# Binder contacts along the surface of a bacterial copper chaperone

The target is a copper chaperone from Betaproteobacteria bacterium.

Target sequence: MKTLVVAIEGMHCDGCAGTIQGLLAVEDGIKASTVSFKEGRARVLYDPAVIGESRIVAAIEKAGYKVVSAA

Starting binder: SMYDEVIEYYERQFEKLKRSGPSAEAVLEFREKANRRFDRILDRMPEEDPDYERFFEKASRLIRRIFRFFMRVERRERSQ

The predicted pose of the binder on its target:
């Protein structure tokens, strides 16, 4: 298991953070996440054998949120 | 473990919040507060700690439950 921390722009409220967490939760290979509106970031626990960092970033961006950095 | 105690504390606070008849806004504020606390703990834990994944998964599930409750309260407020 690995952790990815993603800096996100475009979250306008706490509701956005919960929505992003829900979108991440349906991806195969993601085991857990926390998403903070006030901090503008997501922390993602994932299985690198199942899903890659680029796909995690793409899922967030496809939902309409801009990823500023990921590490 | 100490990490289990943190989760249990926020679970108890969530149950107390639910009984209080909270606004949708109050539920979201509680979600953000819990999420930030768990994030700060995760920031300090080595990923090699045997409790890291266990704590992260429990924290994530609780935060998701709080958000689902928020959605129910928000939907109820909109229908009034």
């Amino acid at each position: 298991m690995k952790t990815l921390v993603v800096a996100i722009e475009g979250m306008h409220c706490d509701g956005c953070a919960g929505t992003i967490q829900g979108l991440l939760a349906v991806e195969d290979g993601i085991k857990a996440s926390t998403v903070s509106f006030k901090e503008g970031r997501a922390r993602v626990l994932y299985d690198p054998a199942v899903i890659g960092e680029s796909r995690i970033v793409a899922a967030i961006e496809k939902a309409g949120y801009k990823v500023v950095s990921a590490a | 473990s100490m990490y289990d105690e943190v989760i249990e504390y926020y679970e108890r606070q969530f149950e107390k919040l639910k009984r209080s008849g909270p606004s949708a806004e109050a539920v979201l504020e509680f979600r953000e507060k819990a999420n930030r606390r768990f994030d700060r703990i995760l920031d300090r834990m080595p990923e090699e700690d045997p409790d890291y994944e266990r704590f992260f998964e429990k924290a994530s599930r609780l935060i998701r439950r709080i958000f689902r409750f928020f959605m129910r309260v928000e939907r109820r407020e909109r229908s009034q």

Every structure and every outcome described here was computed; none was measured in an assay.

## Around Asp14 and Gln21

Step 1 combined Leu28Gly in the binder's helix 2 with Arg64Leu in its helix 3. The result was a better predicted binder, and both replacements were carried forward. Leu28 had packed against the target's Asp14 and Gly15, whereas Gly28 only grazed Asp14. Leu64 kept the packing on Gln21 that Arg64 had provided. Nearby, the binder's Arg31 gained a salt bridge with Asp14, perhaps because the smaller Gly28 left it more room.

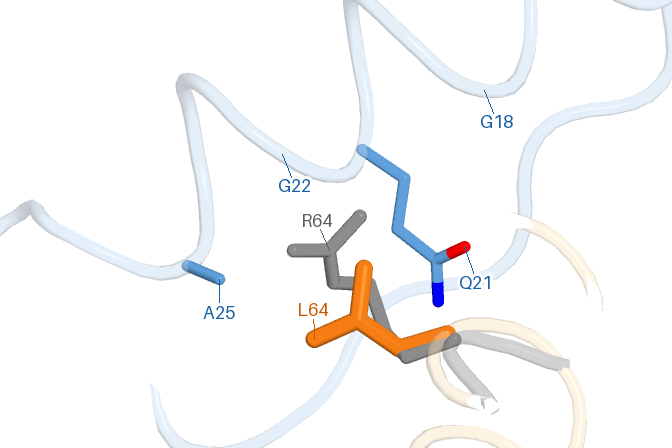
Close-up of Arg64Leu, with the old side chain gray, the new one orange and the target's Gly18, Gln21, Gly22 and Ala25 blue. Here and below, any dashes link polar atoms that lie close in one sampled model; a bond that most other predictions lack is treated as absent in the text.

Step 2 tried Arg31Tyr in helix 2 and Phe67Asn in helix 3. The modelled interface deteriorated greatly, so the working design stayed as it was. Tyr31 kept its packing on the target's Ala17 and its hydrogen bond to the backbone of Val35, but lost the salt bridge with Asp14. Asn67 still packed on Gly18 but no longer on Gly15 or Thr19. An uncharged residue cannot replace arginine's pairing with an aspartate, which may account for part of the loss; the two effects cannot be separated here.

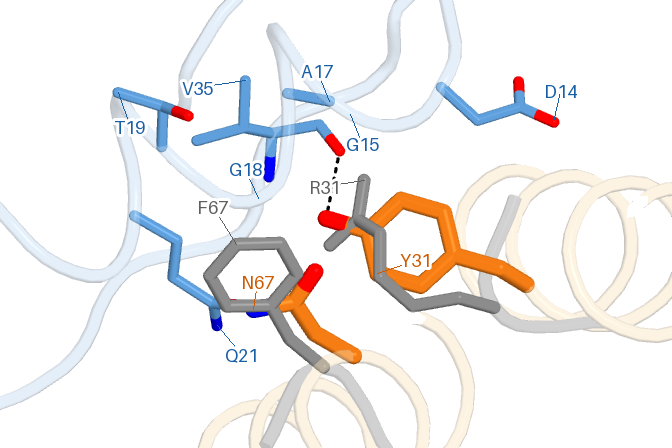
Close-up of Arg31Tyr and Phe67Asn with the target's Asp14, Gly15, Ala17, Gly18, Thr19, Gln21 and Val35.

## From the interhelical loop to the strands

Step 3 paired Glu47Lys, in the loop between helices 2 and 3, with Glu57Asp in helix 3. This was a far poorer predicted binder, and neither replacement was kept. Glu47 had made only slight contact with the target's Thr3; Lys47 packed on it, but came close to Arg43. Asp57 packed on Lys31, which Glu57 had merely brushed. Repulsion between Lys47 and Arg43 is a plausible cause.

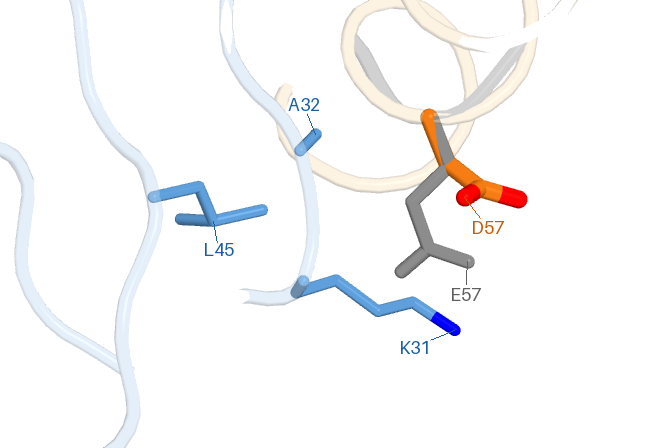
Close-up of Glu57Asp with the target's Lys31, Ala32 and Leu45.

Step 4 brought in Asn35Thr in helix 2 and Ile63Thr in helix 3. The modelled interface improved, and both replacements joined the working design. Asn35 had packed on the target's Thr34 and Val35 and hydrogen-bonded to the backbone of Val35; Thr35 packed on Ser36 instead. Ile63 had packed on Gln21, while Thr63 hydrogen-bonded to it. The binder's Leu64 also gained packing on Ala25. A small polar residue may suit Gln21 better than a greasy one, though Asn35Thr could have contributed as much.

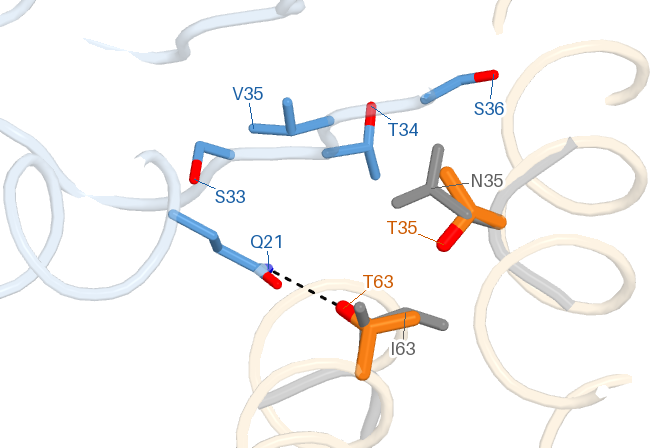
Close-up of Asn35Thr and Ile63Thr with the target's Gln21, Ser33, Thr34, Val35 and Ser36.

## The Ser36 to Glu39 stretch and the arginine pair

Step 5 introduced Glu32Leu in helix 2 and Phe67Leu in helix 3. It gave a far poorer predicted binder and was dropped. Glu32 had hydrogen-bonded to the target's Ser36 and to the backbone of Phe37 and Lys38, despite lying near the like-charged Asp14. Leu32 only packed on Phe37 and Lys38, and Leu67 lost the packing on Thr19. Leucine's side chain cannot form hydrogen bonds, a likely part of the explanation.

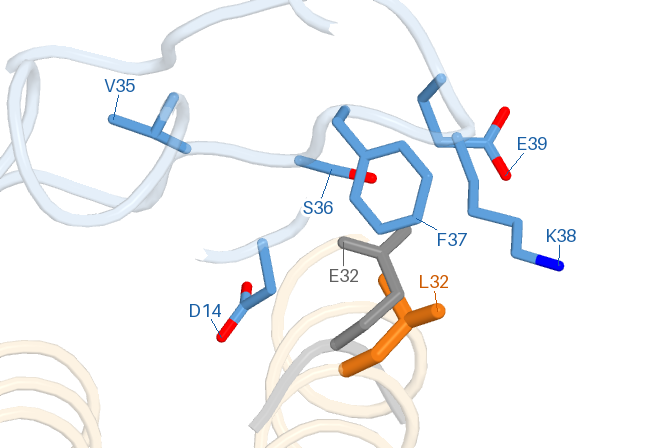
Close-up of Glu32Leu with the target's Asp14, Val35, Ser36, Phe37, Lys38 and Glu39.

Step 6 tested Asp43Phe in helix 2 with Phe67Tyr in helix 3. The prediction was essentially unchanged, and the working design was retained. The binder's Asp43 had formed salt bridges with the target's Arg41 and Arg43; Phe43 made only marginal contact with Arg43. Tyr67 kept the packing on Gly18 and Thr19 and added a hydrogen bond to Thr19. The binder's Asp39 also picked up a salt bridge with Arg41, which may have offset the charge lost at position 43.

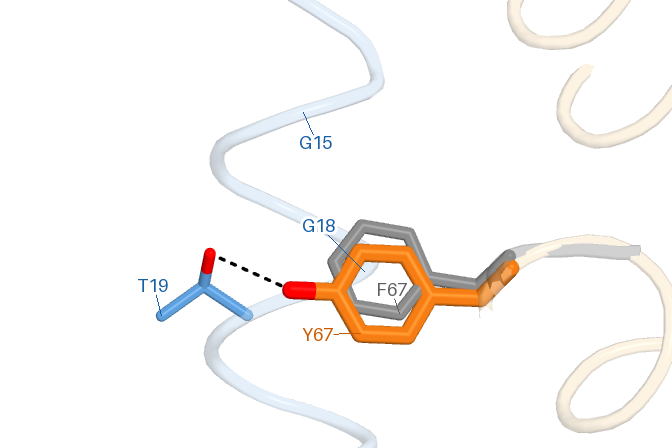
Close-up of Phe67Tyr with the target's Gly15, Gly18 and Thr19.

Step 7 placed Arg36Lys and Asp43Gln together in helix 2. The modelled interface neither improved nor deteriorated appreciably, and neither replacement was adopted. Lys36 still packed on the target's Glu39 and formed a salt bridge with it, as expected of a side chain with the same charge. Gln43 lost the salt bridges with Arg41 and Arg43, but Asp39 again formed one with Arg41.

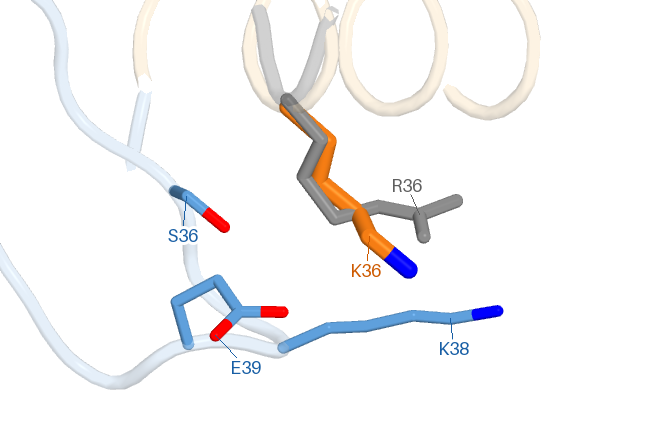
Close-up of Arg36Lys with the target's Ser36, Lys38 and Glu39.

## Back to Asp14, and the outer face of helix 3

Step 8 combined Gly28His in helix 2 with Glu57Asp in helix 3. It was about as good a predicted binder as the working design, which was left unaltered. His28 packed on the target's Asp14 and Phe37 and hydrogen-bonded to the backbone of Asp14. Meanwhile Arg31 lost its salt bridge with Asp14 and packed on Ala17 instead, so one contact may simply have been traded for another. Asp57, like Glu57, made only slight contact.

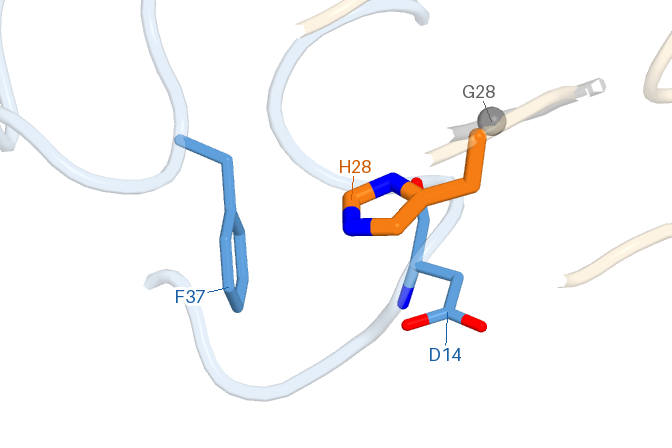
Close-up of Gly28His with the target's Asp14 and Phe37.

Step 9 tried Arg31Trp in helix 2 and Tyr52Gly in helix 3. The modelled interface deteriorated greatly, and the replacements were discarded. Trp31 packed on the target's Asp14, Ala17 and Gly18, but gave up Arg31's salt bridge with Asp14 and its hydrogen bonds to Gln21 and the backbone of Val35. Gly52 lost Tyr52's hydrogen bond to Thr3. The added aromatic packing apparently did not make up for the lost polar contacts.

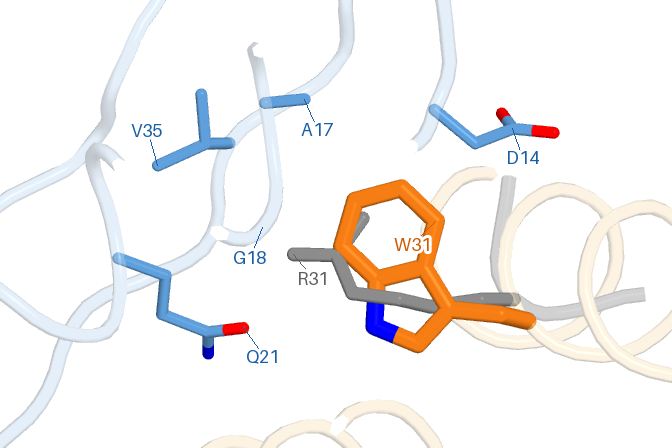
Close-up of Arg31Trp with the target's Asp14, Ala17, Gly18, Gln21 and Val35.

Step 10 made Glu57Met and Met71Ala, both in helix 3. The predicted binder was no better or worse to any clear degree, and the working design stood. Met57 touched the target's Lys31, Ala32 and Leu45 as lightly as Glu57 had, and position 71 had no lasting contact before or after. With so little contact at either site, a small effect is unsurprising.

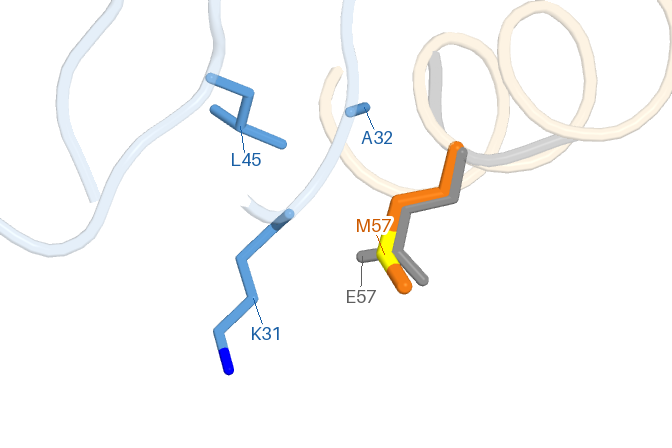
Close-up of Glu57Met with the target's Lys31, Ala32 and Leu45.

## Gly18, Arg43 and Gln21

Step 11 joined Leu42Phe in helix 2 to Phe67Met in helix 3. This was a poorer predicted binder, and the working design was kept. Phe42 packed on the target's Arg43 just as Leu42 had. Met67 held on to Gly18 but lost Thr19, perhaps because it lacks the flat ring of phenylalanine.

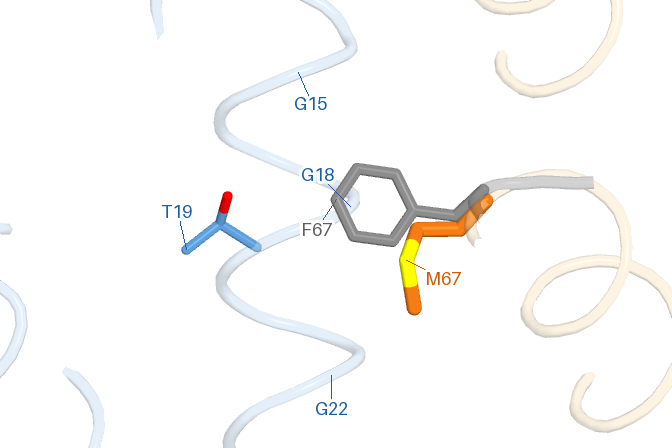
Close-up of Phe67Met with the target's Gly15, Gly18, Thr19 and Gly22.

Step 12 paired Asp39Thr in helix 2 with Glu53Gln in helix 3. The prediction hardly moved, and neither replacement was taken up. Asp39 had hydrogen-bonded to the target's Thr34 and formed a salt bridge with Arg43; Thr39 made only fleeting contacts. Gln53 kept Leu45 but lost Met1. The binder's Asp43 still paired with Arg41 and Arg43, which may have cushioned the change.

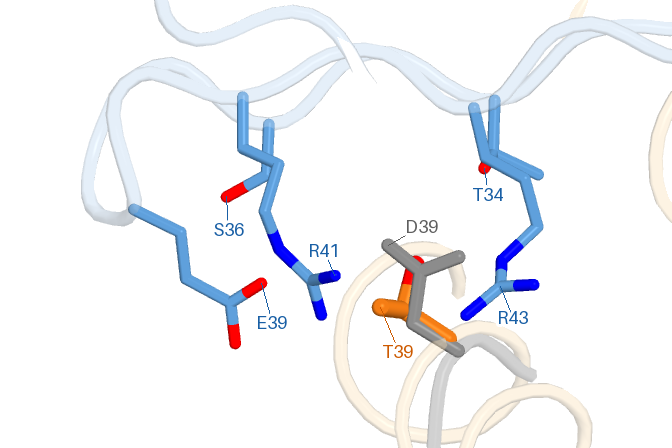
Close-up of Asp39Thr with the target's Thr34, Ser36, Glu39, Arg41 and Arg43.

Step 13 combined Glu47Lys in the interhelical loop with Thr63Tyr in helix 3. The result was a far poorer predicted binder, and both replacements were rejected. Lys47 again packed on the target's Thr3 and sat near the like-charged Arg43. Tyr63 packed on Gln21, Thr34 and Val35 and hydrogen-bonded to the backbone of Val35, but Leu64 lost Ala25 and Phe67 lost Thr19. The bulk of Tyr63 may have disturbed these neighbors.

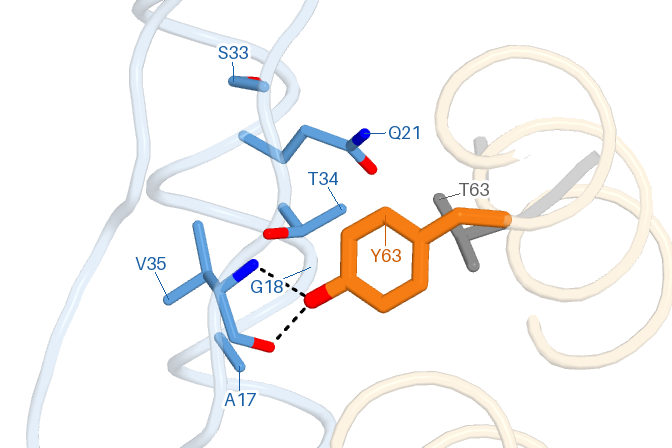
Close-up of Thr63Tyr with the target's Ala17, Gly18, Gln21, Ser33, Thr34 and Val35.

## Across the loop, the strands and the first helix

Step 14 put Arg36Lys in helix 2 together with Glu53Gln in helix 3. The modelled interface stayed at much the same level, and the working design did not change. Lys36 made only light contact with the target's Ser36 and Glu39, while Gln53 packed on Leu45 without Met1. Lysine preserves the positive charge, which may be enough at this position.

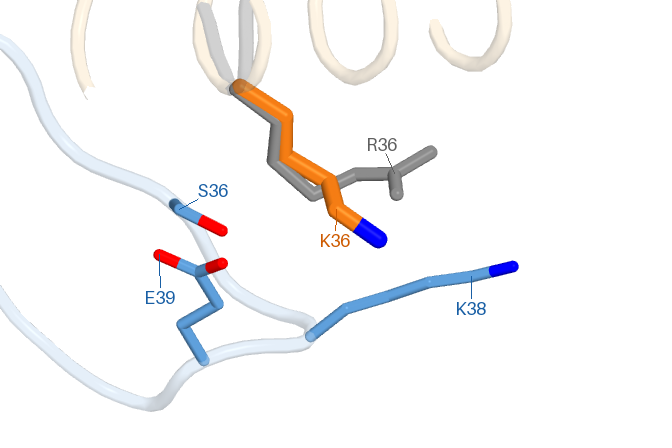
Close-up of Arg36Lys with the target's Ser36, Lys38 and Glu39.

Step 15 introduced Arg40Ile in helix 2 and Phe56Thr in helix 3. It was an equivalent predicted binder, and the working design was retained. Ile40 lost Arg40's salt bridge with the target's Glu39, but also its closeness to the like-charged Arg41. Phe56 had packed broadly across Ala32, Ser33, Thr34, Arg43, Val44 and Leu45; Thr56 kept only Leu45. Tyr52 and Ser60 gained some packing nearby, yet the contacts do not readily explain so small an effect.

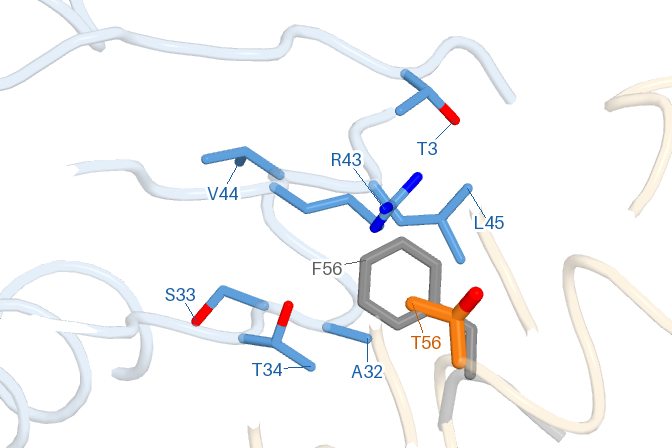
Close-up of Phe56Thr with the target's Thr3, Ala32, Ser33, Thr34, Arg43, Val44 and Leu45.

Step 16 tried Arg31Met and Asp43Ala, both in helix 2. The modelled interface deteriorated, and neither replacement was kept. Met31 still packed on the target's Asp14 but lost the salt bridge and the hydrogen bonds to Gln21 and the backbone of Val35. Ala43 lost the salt bridges with Arg41 and Arg43, although Asp39 gained one with Arg41. Since other uncharged residues at position 43 had been tolerated, the loss of arginine's charge at position 31 is the likelier cause.

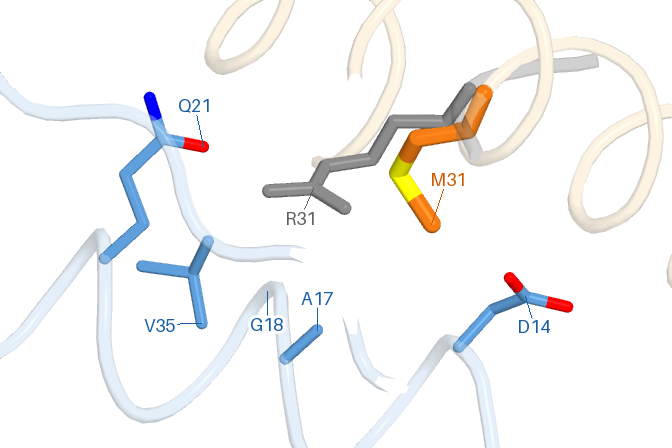
Close-up of Arg31Met with the target's Asp14, Ala17, Gly18, Gln21 and Val35.

## The complete interface

The best design carried Leu28Gly, Asn35Thr, Ile63Thr and Arg64Leu, and was a far better predicted binder than the starting one.

Final binder: SMYDEVIEYYERQFEKLKRSGPSAEAVGEFREKATRRFDRILDRMPEEDPDYERFFEKASRLTLRIFRFFMRVERRERSQ

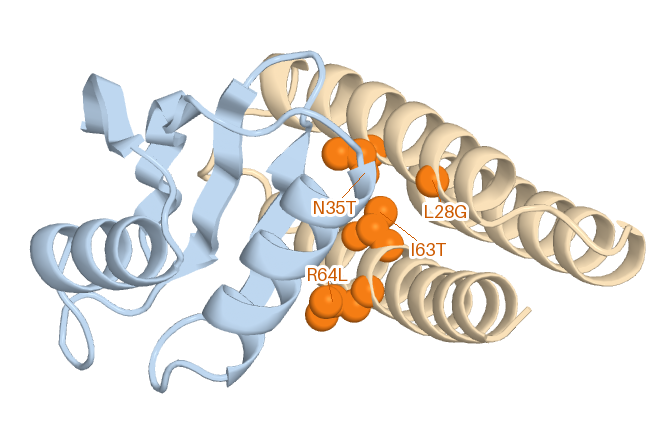
The whole final complex, with the target pale blue, the binder pale orange and the side chains that differ from the start shown as orange spheres.

## What this target wants from a binder

The predictions favor a long, positively charged side chain at position 31, facing Asp14, Gln21 and Val35. Tyrosine, tryptophan and methionine there all accompanied poorer predictions, though always with a second replacement. The salt bridge with Asp14 alone is not decisive, since it vanished with Gly28His at no clear cost.

At position 32, a hydrogen-bonding acid suits Ser36 and the backbone of Phe37 and Lys38. At position 67, an aromatic ring seems best against Gly18 and Thr19: tyrosine was tolerated, while asparagine, leucine and methionine appeared only in poorer combinations. Near Gln21, the gains came with threonine at 63 and leucine at 64, but each arrived with a partner, so its own share is unknown.

Acids at 39 and 43 match Arg41 and Arg43. Either could be replaced with little predicted effect while the other remained; losing both was not tested. Positions 36, 53 and 57 also tolerated the changes tried, and even the broad packing of Phe56 proved dispensable alongside Arg40Ile.

The clearest thing to avoid is lysine at 47, near Arg43. Both combinations containing it were far poorer, and Glu57Asp, its partner in one, was harmless in another pairing. Bulk at position 63 is also suspect, but it was tested only alongside that lysine.